The target is a plasmid maintenance system antidote protein from an unclassified Acidocella, or possibly one domain of it. Its site is a patch of helices and loops, approached here by a 72-residue minibinder.

Target sequence: MNAAVHPGQFLRVEVVDRHGLTVGEAADVLGVTRQALSAVLNGRASLTPDMALRFEKAFGTPLDRLLMMQTQHDIALTRSRAADLRVSAFRPKQPPQQQPNLL

Starting binder: SDAEREEAFMDAADAMESEVKRELGIKPYALVDRRLEKKIDALVGRQWRGEIDEAEARRRVREAIRAVLARQ

Folding the sequences together gives this model.
């Protein structure tokens, strides 16, 4: 499960576990339910801007870094779905060419 | 160990809540309710003790979530 690392794995190891907190204790610090935090940390839910801000306020983890990680994960996931879309590239019409000299 | 088993239990309870929310079209962060969390933990605990099976636990978790949603 490592083709596109969810930011929750980073937060689990580098923030929650590094501070010696259980998921329940970290959820209390962040002001969220245990289930909501668990969903993010285990990759069942996206890291929202609100949750990222809570991590920044509580633990100092840079908000910009967290949102970039989520975006990079989303890009990878979205591109893996490309074959499922029935959308073809738009081909622009060729501009009109100047008529050649008929003589 | 006991700590590893408790972590696995909490993960299972949280996963079931997340899955049922998804089935019901409820966003993962919705329904912030401490009593709901305790009720779900109790239902999954009964499942882990063999008192009810997973399907019954899931059905009761779904009913508990619907009851909270109806009170919104």

The structures are modeled, so every effect on binding described here is a prediction, not a measurement. Each step makes several changes to the reference, the best design so far, which is initially the starting binder. Residues belong to the binder unless marked as the target's, a distinction that matters because both chains start with a Val32 and an Arg34.

## Step 1: The loop tyrosine

Tyr29 lies against target Ala36, Val40, Thr48 and Met51 and hydrogen-bonds to the backbone of target Ser46. Met10 rests on target Arg34, while Glu17 and Ser18 meet target Gln35. What follows from Met10→Phe, Glu17→Lys, Ser18→Asp and Tyr29→Asn?

The variant is inferior by the score. It has no reliably predicted pose, so its contacts cannot tell us which change is responsible.

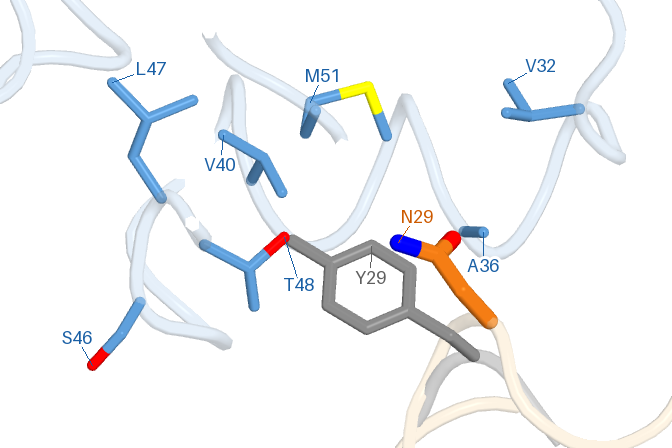
Tyr29→Asn overlaid on the reference pose, with the old side chain gray, the new one orange, and target residues including Ala36, Val40 and Met51 blue. Each close-up shows one of several predicted models, with close polar atoms joined by dashes; the text goes by what most predictions agree on, which may be fewer bonds.

## Step 2: A charge reversal

Asp41 forms a salt bridge with target Arg34, Glu17 touches target Gln35, Asp33 grazes target Thr33, and Arg22 has no lasting partner. How do Glu17→Met, Arg22→Phe, Asp33→Pro and Asp41→Lys fare?

By the score, they are far inferior, and the binder's placement is uncertain. Removing three acids and putting a lysine near the target's arginine may be electrostatically costly.

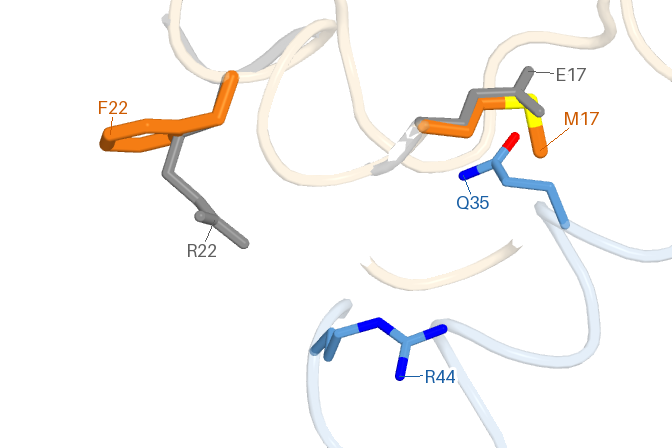
Glu17→Met and Arg22→Phe on the reference pose, with target Gln35 and Arg44.

## Step 3: Rings around the loop

Suppose we make Lys21→Tyr, Arg22→Gln, Pro28→His and Tyr29→Phe. Lys21 and the Pro28 backbone hydrogen-bond to target Gln35, Tyr29 covers the patch around target Val40, and Arg22 stands free. Do these rings suit the site?

This design is inferior by the score. No dependable pose emerges, so we can only suspect that replacing the lysine and the rigid proline disturbs the fit around target Gln35.

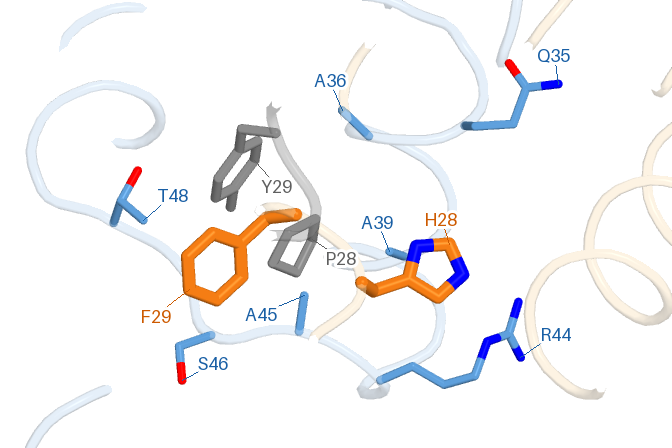
Tyr29→Phe and Pro28→His, with target Gln35, Ala36, Ala45 and Ser46.

## Step 4: Proline in the first helix

Asp14 pairs with target Arg34 and touches target Gln35 and Ser38. Glu17 also meets that glutamine, and Tyr29 reaches target Met51. What would you expect from Asp14→Ala, Glu17→Pro and Tyr29→Met?

The result is far inferior by the score, with no trustworthy pose. Alanine cannot form a salt bridge and proline tends to break helices, so either could contribute.

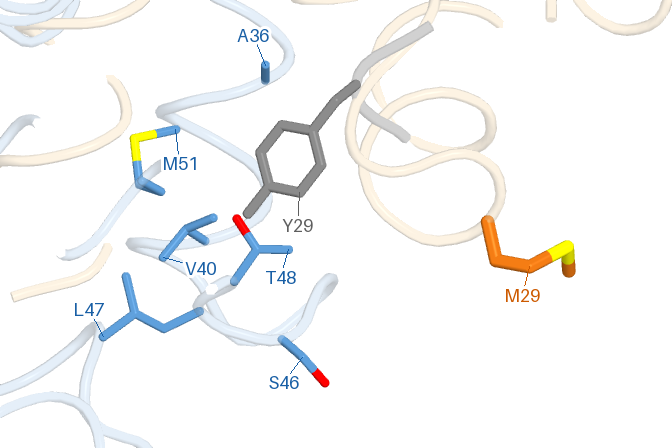
Tyr29→Met on the reference pose, with target Ala36, Val40 and Met51.

## Step 5: A larger ring

Glu37, in the second helix, hydrogen-bonds to the backbone of target Arg34. Glu17 and Lys21 contact target Gln35, and Tyr29 sits on target Val40 and its neighbors. Where do Glu17→His, Lys21→Arg, Tyr29→Trp and Glu37→Lys lead?

They give a far inferior design by the score. Its contacts are unresolved, though added positive charge may suit an arginine-bearing site poorly.

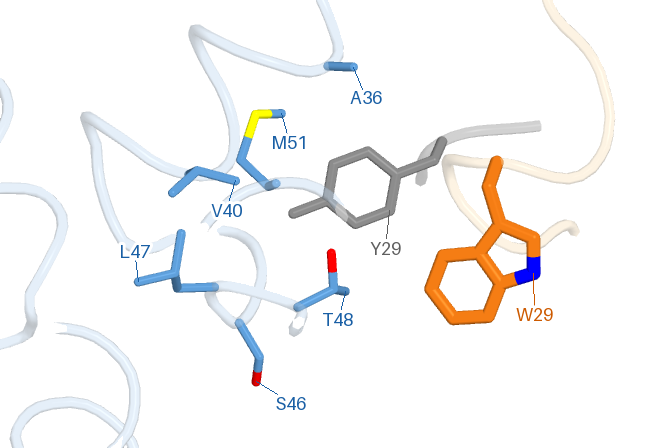
Tyr29→Trp on the reference pose, with target Val40, Thr48 and Met51.

## Step 6: Amides on the first helix

Met10 and Asp14 both engage target Arg34, Ala13 just reaches it, and Arg22 has no regular contact. What happens with Met10→Asn, Ala13→Leu, Asp14→Asn and Arg22→Tyr?

The score rates this far inferior, and the binder cannot be placed with confidence. Asparagine has roughly aspartate's shape without its charge, making the salt bridge at position 14 one suspect.

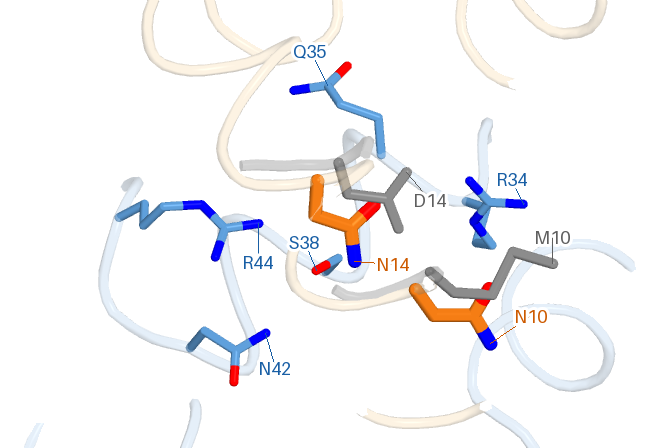
Asp14→Asn and Met10→Asn on the reference pose, with target Arg34, Gln35 and Ser38.

## Step 7: Bulk at position 32

Val32 leans on target Thr33, Lys21 hydrogen-bonds to target Gln35, and Ala15 brushes target Arg44. How does the site receive Ala15→Val, Lys21→Asn and Val32→Trp?

This trio is far inferior by the score. Tryptophan may be too large here, but without a credible pose that remains a guess.

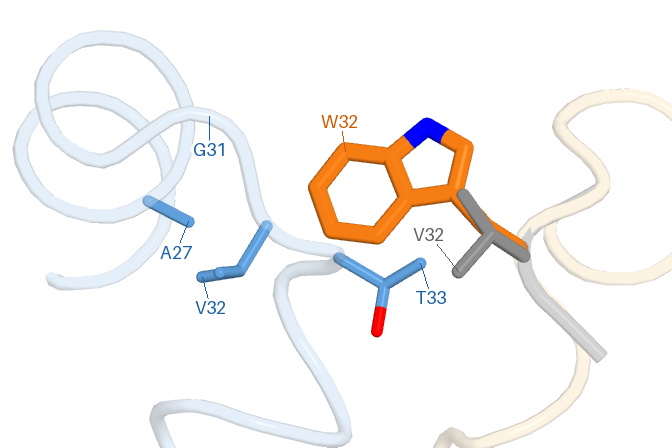
Val32→Trp on the reference pose, with target Gly31, Val32 and Thr33.

## Step 8: Trading a ring and an acid

Consider Tyr29→Asp, Val32→Gln and Asp41→Tyr. They replace the ring over target Val40 and Met51, the valine against target Thr33, and an acid paired with target Arg34. What comes of the trade?

The design is far superior by the score and becomes the reference, carrying all three changes forward. Gln32 hydrogen-bonds to the backbone of target Thr33 and fits against target Val32, Thr33 and Ala36, whereas Asp29 and Tyr41 make only glancing contacts.

Elsewhere, Glu7 leaves target Arg12 for target Arg34, Asp11 gains a salt bridge to that same arginine, and binder Arg34 gains a hydrogen bond to the backbone of target Val32. This rearranged polar network plausibly explains the predicted gain, though no single change can claim it.

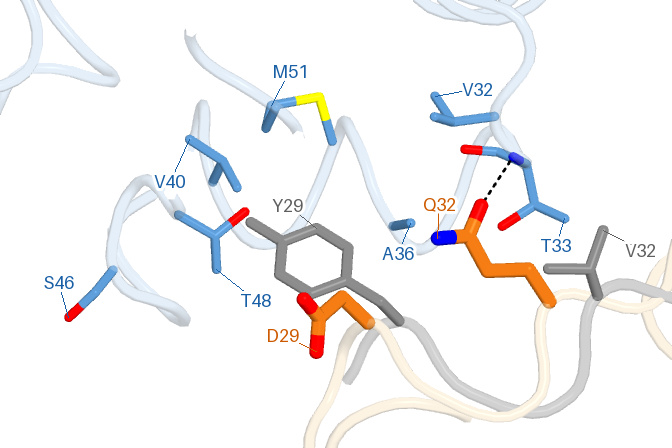
Tyr29→Asp and Val32→Gln, with target Val32, Thr33, Ala36 and Thr48.

## Step 9: Removing charges

Asp11 and Asp14 now both pair with target Arg34, Glu17 touches target Gln35, and binder Arg34 forms a salt bridge with target Asp28. What do Asp11→Asn, Asp14→Gly, Glu17→Ala and Arg34→Pro do?

They leave the design far inferior by the score, its pose undetermined. Lost charge pairs are a likely cause, and glycine and proline may also unsettle the helices.

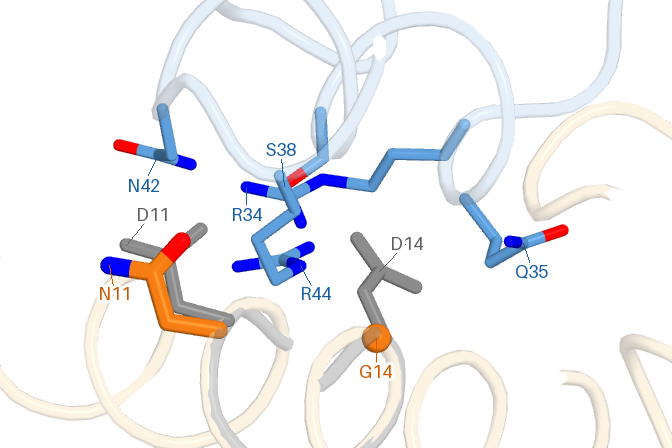
Asp11→Asn and Asp14→Gly on the reference pose, with target Arg34, Gln35 and Ser38.

## Step 10: Relocating an acid

Target Arg34 pairs with Asp14 but only skims Tyr41, while binder Arg34 holds target Asp28 and Val32. Can acid and ring change places through Asp14→Tyr and Tyr41→Glu, alongside Arg34→Asn?

The combination proves far inferior by the score and yields no convincing pose. An acid at position 41 apparently cannot make up for the other two changes.

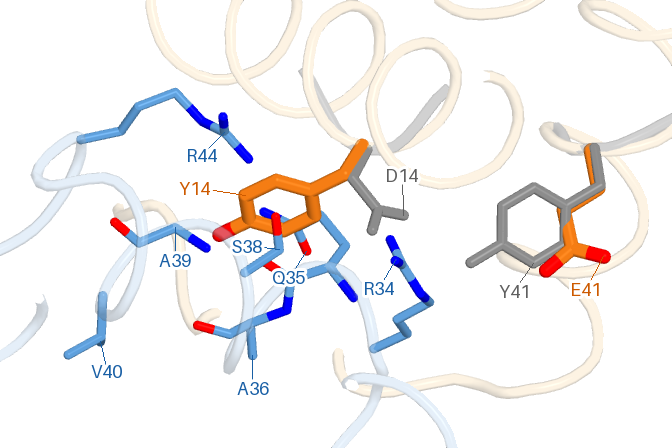
Asp14→Tyr and Tyr41→Glu on the reference pose, with target Arg34, Gln35 and Ser38.

## Step 11: Along the target's backbone

Gln32 hydrogen-bonds to the target's backbone at Thr33, and Glu37 does so at target Arg34 and Gln35. Met10 and Glu17 rest on those last two residues, respectively. What about Met10→Tyr, Glu17→Tyr, Gln32→Asn and Glu37→Arg?

By the score, the variant is far inferior. Its geometry is uncertain, but asparagine may fall short of glutamine's reach, and arginine cannot accept hydrogen bonds as glutamate does.

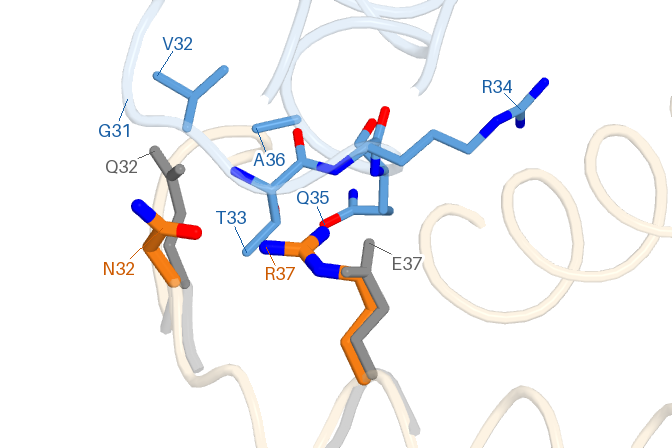
Glu37→Arg and Gln32→Asn on the reference pose, with target Thr33, Arg34 and Gln35.

## Step 12: Two glycines and a tyrosine

Lys21 bonds to target Gln35, Gln32 to target Thr33, and binder Arg34 to target Asp28 and Val32. How do Lys21→Gly, Gln32→Gly and Arg34→Tyr compare?

They are far inferior by the score. Gly21 loses steady contact, Gly32 merely grazes target Thr33 and Gln35, and Tyr34 settles against target Thr33. The ring's packing seems a poor substitute for the lost salt bridge and hydrogen bonds.

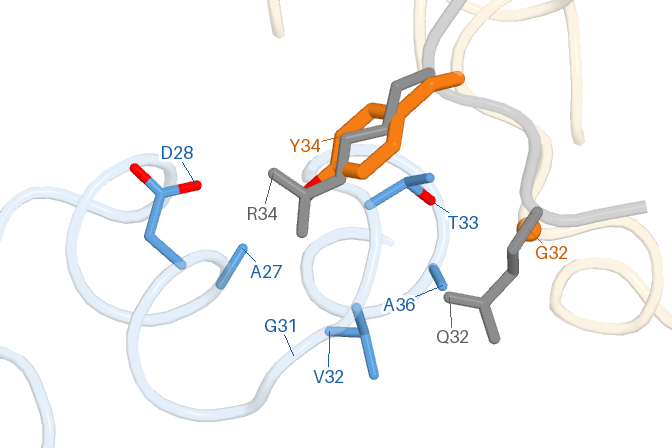
Binder changes Arg34→Tyr and Gln32→Gly, with target Asp28, Val32 and Thr33.

## Step 13: Around the target's glutamine

Glu17, Ser18 and Lys21 surround target Gln35, while Asp29 lightly touches target Ala36 and Thr48. What if all stay polar, with Glu17→Thr, Ser18→His, Lys21→Asn and Asp29→Gln?

The outcome is far inferior by the score, despite new contacts. Thr17 hydrogen-bonds to target Gln35, His18 lies on target Arg44, and Gln29 bonds to target Thr48 while touching target Ala36 and Met51. However, positions 18, 21 and 28 lose their hydrogen bonds to target Gln35, which may outweigh those gains.

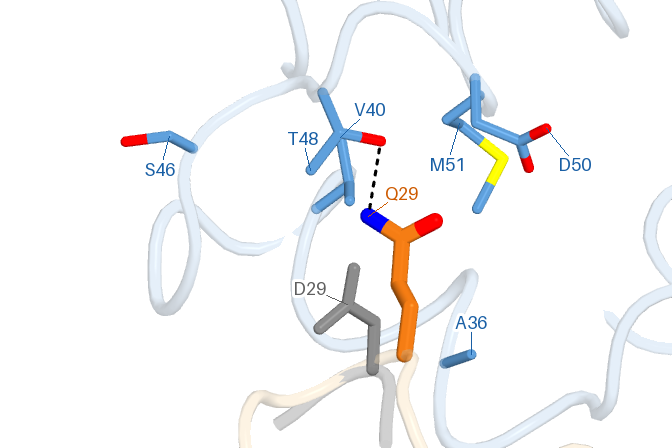
Asp29→Gln, with target Ala36, Thr48 and Met51.

## Step 14: Changes across the fold

Met10 meets target Arg34 through packing and a backbone hydrogen bond, and Glu37 bonds to the backbone of target Arg34 and Gln35. Ala30 and Val61 have no steady target partner. How would you rank Met10→Tyr, Ala30→Gly, Glu37→Asp and Val61→Ile?

This design is superior by the score, and all four changes enter the reference. Tyr10 keeps methionine's contacts, Gly30 and Asp37 only brush the target, and Ile61 stays clear. Ser18 gains a hydrogen bond to target Arg44, while Asp14 and Gln32 shed some packing.

That new bond may help, but the contacts do not fully explain the gain. Notice that Tyr10 also appears in step 11, so a losing combination need not condemn each member.

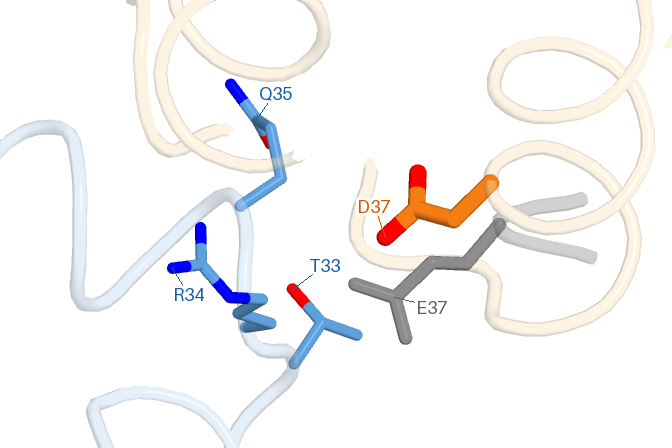
Glu37→Asp, with target Thr33, Arg34 and Gln35.

## Step 15: Related side chains

Asp14 pairs with target Arg34, Glu17 touches target Gln35, Ser18 bonds to target Gln35 and Arg44, and Asp33 skims target Thr33. What is the effect of Asp14→Glu, Glu17→Ser, Ser18→Thr and Asp33→Gln?

The score finds the variant far inferior, and no firm pose results. Positions 14 and 18 keep their functional groups, so length and branching may matter, although the other changes could be responsible.

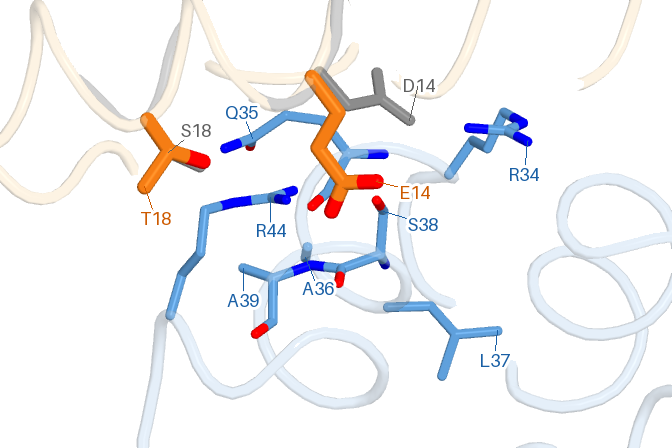
Asp14→Glu and Ser18→Thr on the reference pose, with target Arg34, Gln35 and Arg44.

## Step 16: Three aspartates and a serine

Asp11 pairs with target Arg34, and Ser18 links target Gln35 and Arg44. Asp29 now rests on target Ala36 and Ala45, while Asp33 just reaches target Thr33. Where do Asp11→Asn, Ser18→Ala, Asp29→Pro and Asp33→Lys leave us?

We get a design far inferior by the score, with doubtful placement. Giving up negative charge and the serine hydroxyl probably leaves the target's arginines with fewer partners.

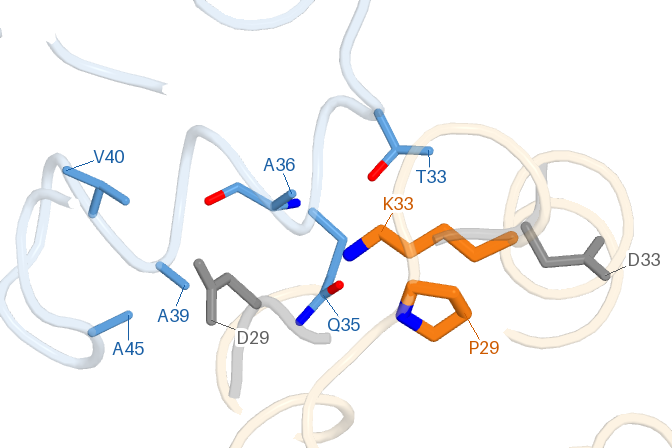
Asp29→Pro and Asp33→Lys on the reference pose, with target Thr33, Ala36 and Ala45.

## Step 17: Aromatics on the helix face

Tyr10 and Asp14 engage target Arg34, and Glu17 and Ser18 engage target Gln35. What would Tyr10→Phe, Asp14→Tyr, Glu17→Ala and Ser18→Asp bring?

Together they are far inferior by the score. The new contacts cannot be established, but a bulky, neutral ring at position 14 would forfeit the salt bridge and might crowd the site.

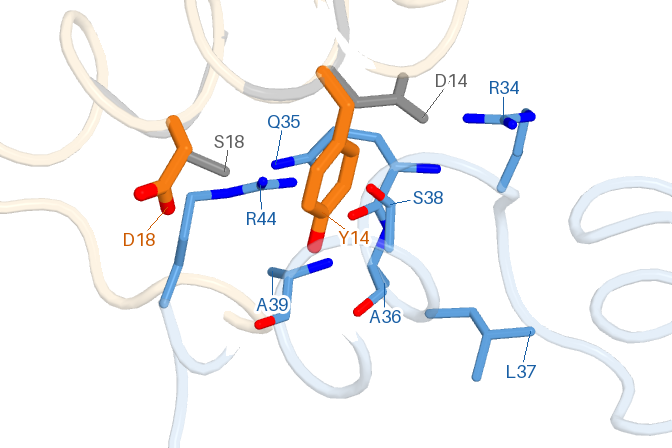
Asp14→Tyr and Ser18→Asp on the reference pose, with target Arg34, Gln35 and Arg44.

## Step 18: Positions 22, 47 and 49

Arg22 brushes target Arg44, while Gln47 and Arg49, on the second helix, have no consistent target contact. What do Arg22→Ala, Gln47→Met and Arg49→Lys produce?

The variant is about level by the score, so the reference stands. None of the new residues makes steady contact with the target, which probably explains the tolerance.

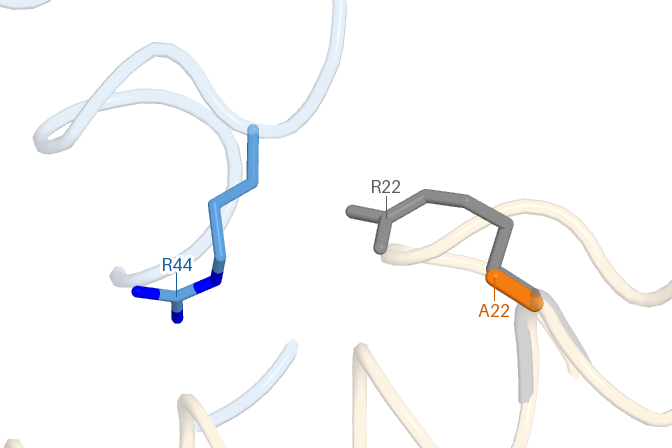
Arg22→Ala, with target Arg44.

## What does this target want?

The best design overall comes from step 14 and is far superior to the start by the score, with a confidently predicted interface. It carries Met10→Tyr, Tyr29→Asp, Ala30→Gly, Val32→Gln, Glu37→Asp, Asp41→Tyr and Val61→Ile.

Final binder: SDAEREEAFYDAADAMESEVKRELGIKPDGLQDRRLDKKIYALVGRQWRGEIDEAEARRRIREAIRAVLARQ

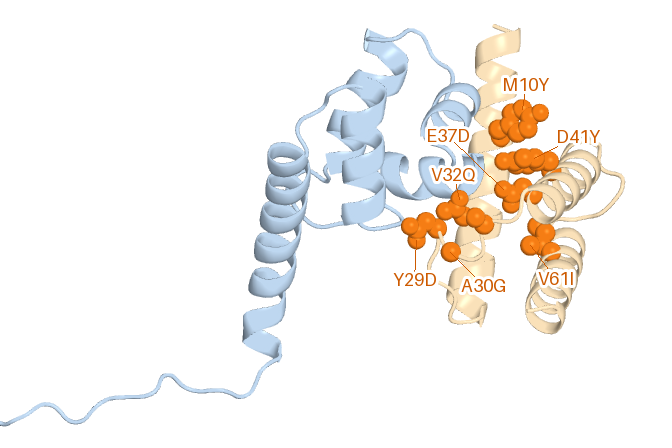
The final complex, with the target pale blue, the binder pale orange, and side chains that differ from the start as orange spheres.

The predictions favor a largely polar interface. On the first helix, the acids Glu7, Asp11 and Asp14 gather around target Arg34, with Tyr10 packed alongside. Target Gln35 takes hydrogen bonds from Ser18, Lys21 and the Pro28 backbone, and rests against Glu17. Small side chains, Ala15 and Ser18, meet target Arg44.

Farther along, the models favor a glutamine at position 32 that reaches the backbone of target Thr33, and an arginine at position 34 that pairs with target Asp28. Position 29 needs no large ring in this setting, since aspartate serves against target Ala36 and Ala45. Positions 22, 47 and 49 appear tolerant.

Because changes always come in groups, advice on any single position is an inference. With that caution, the predictions argue against replacing Asp14, stripping acids from the first helix, putting proline into the helices, shortening Gln32, or trading away binder Arg34 and the hydrogen bonds to target Gln35 for extra packing.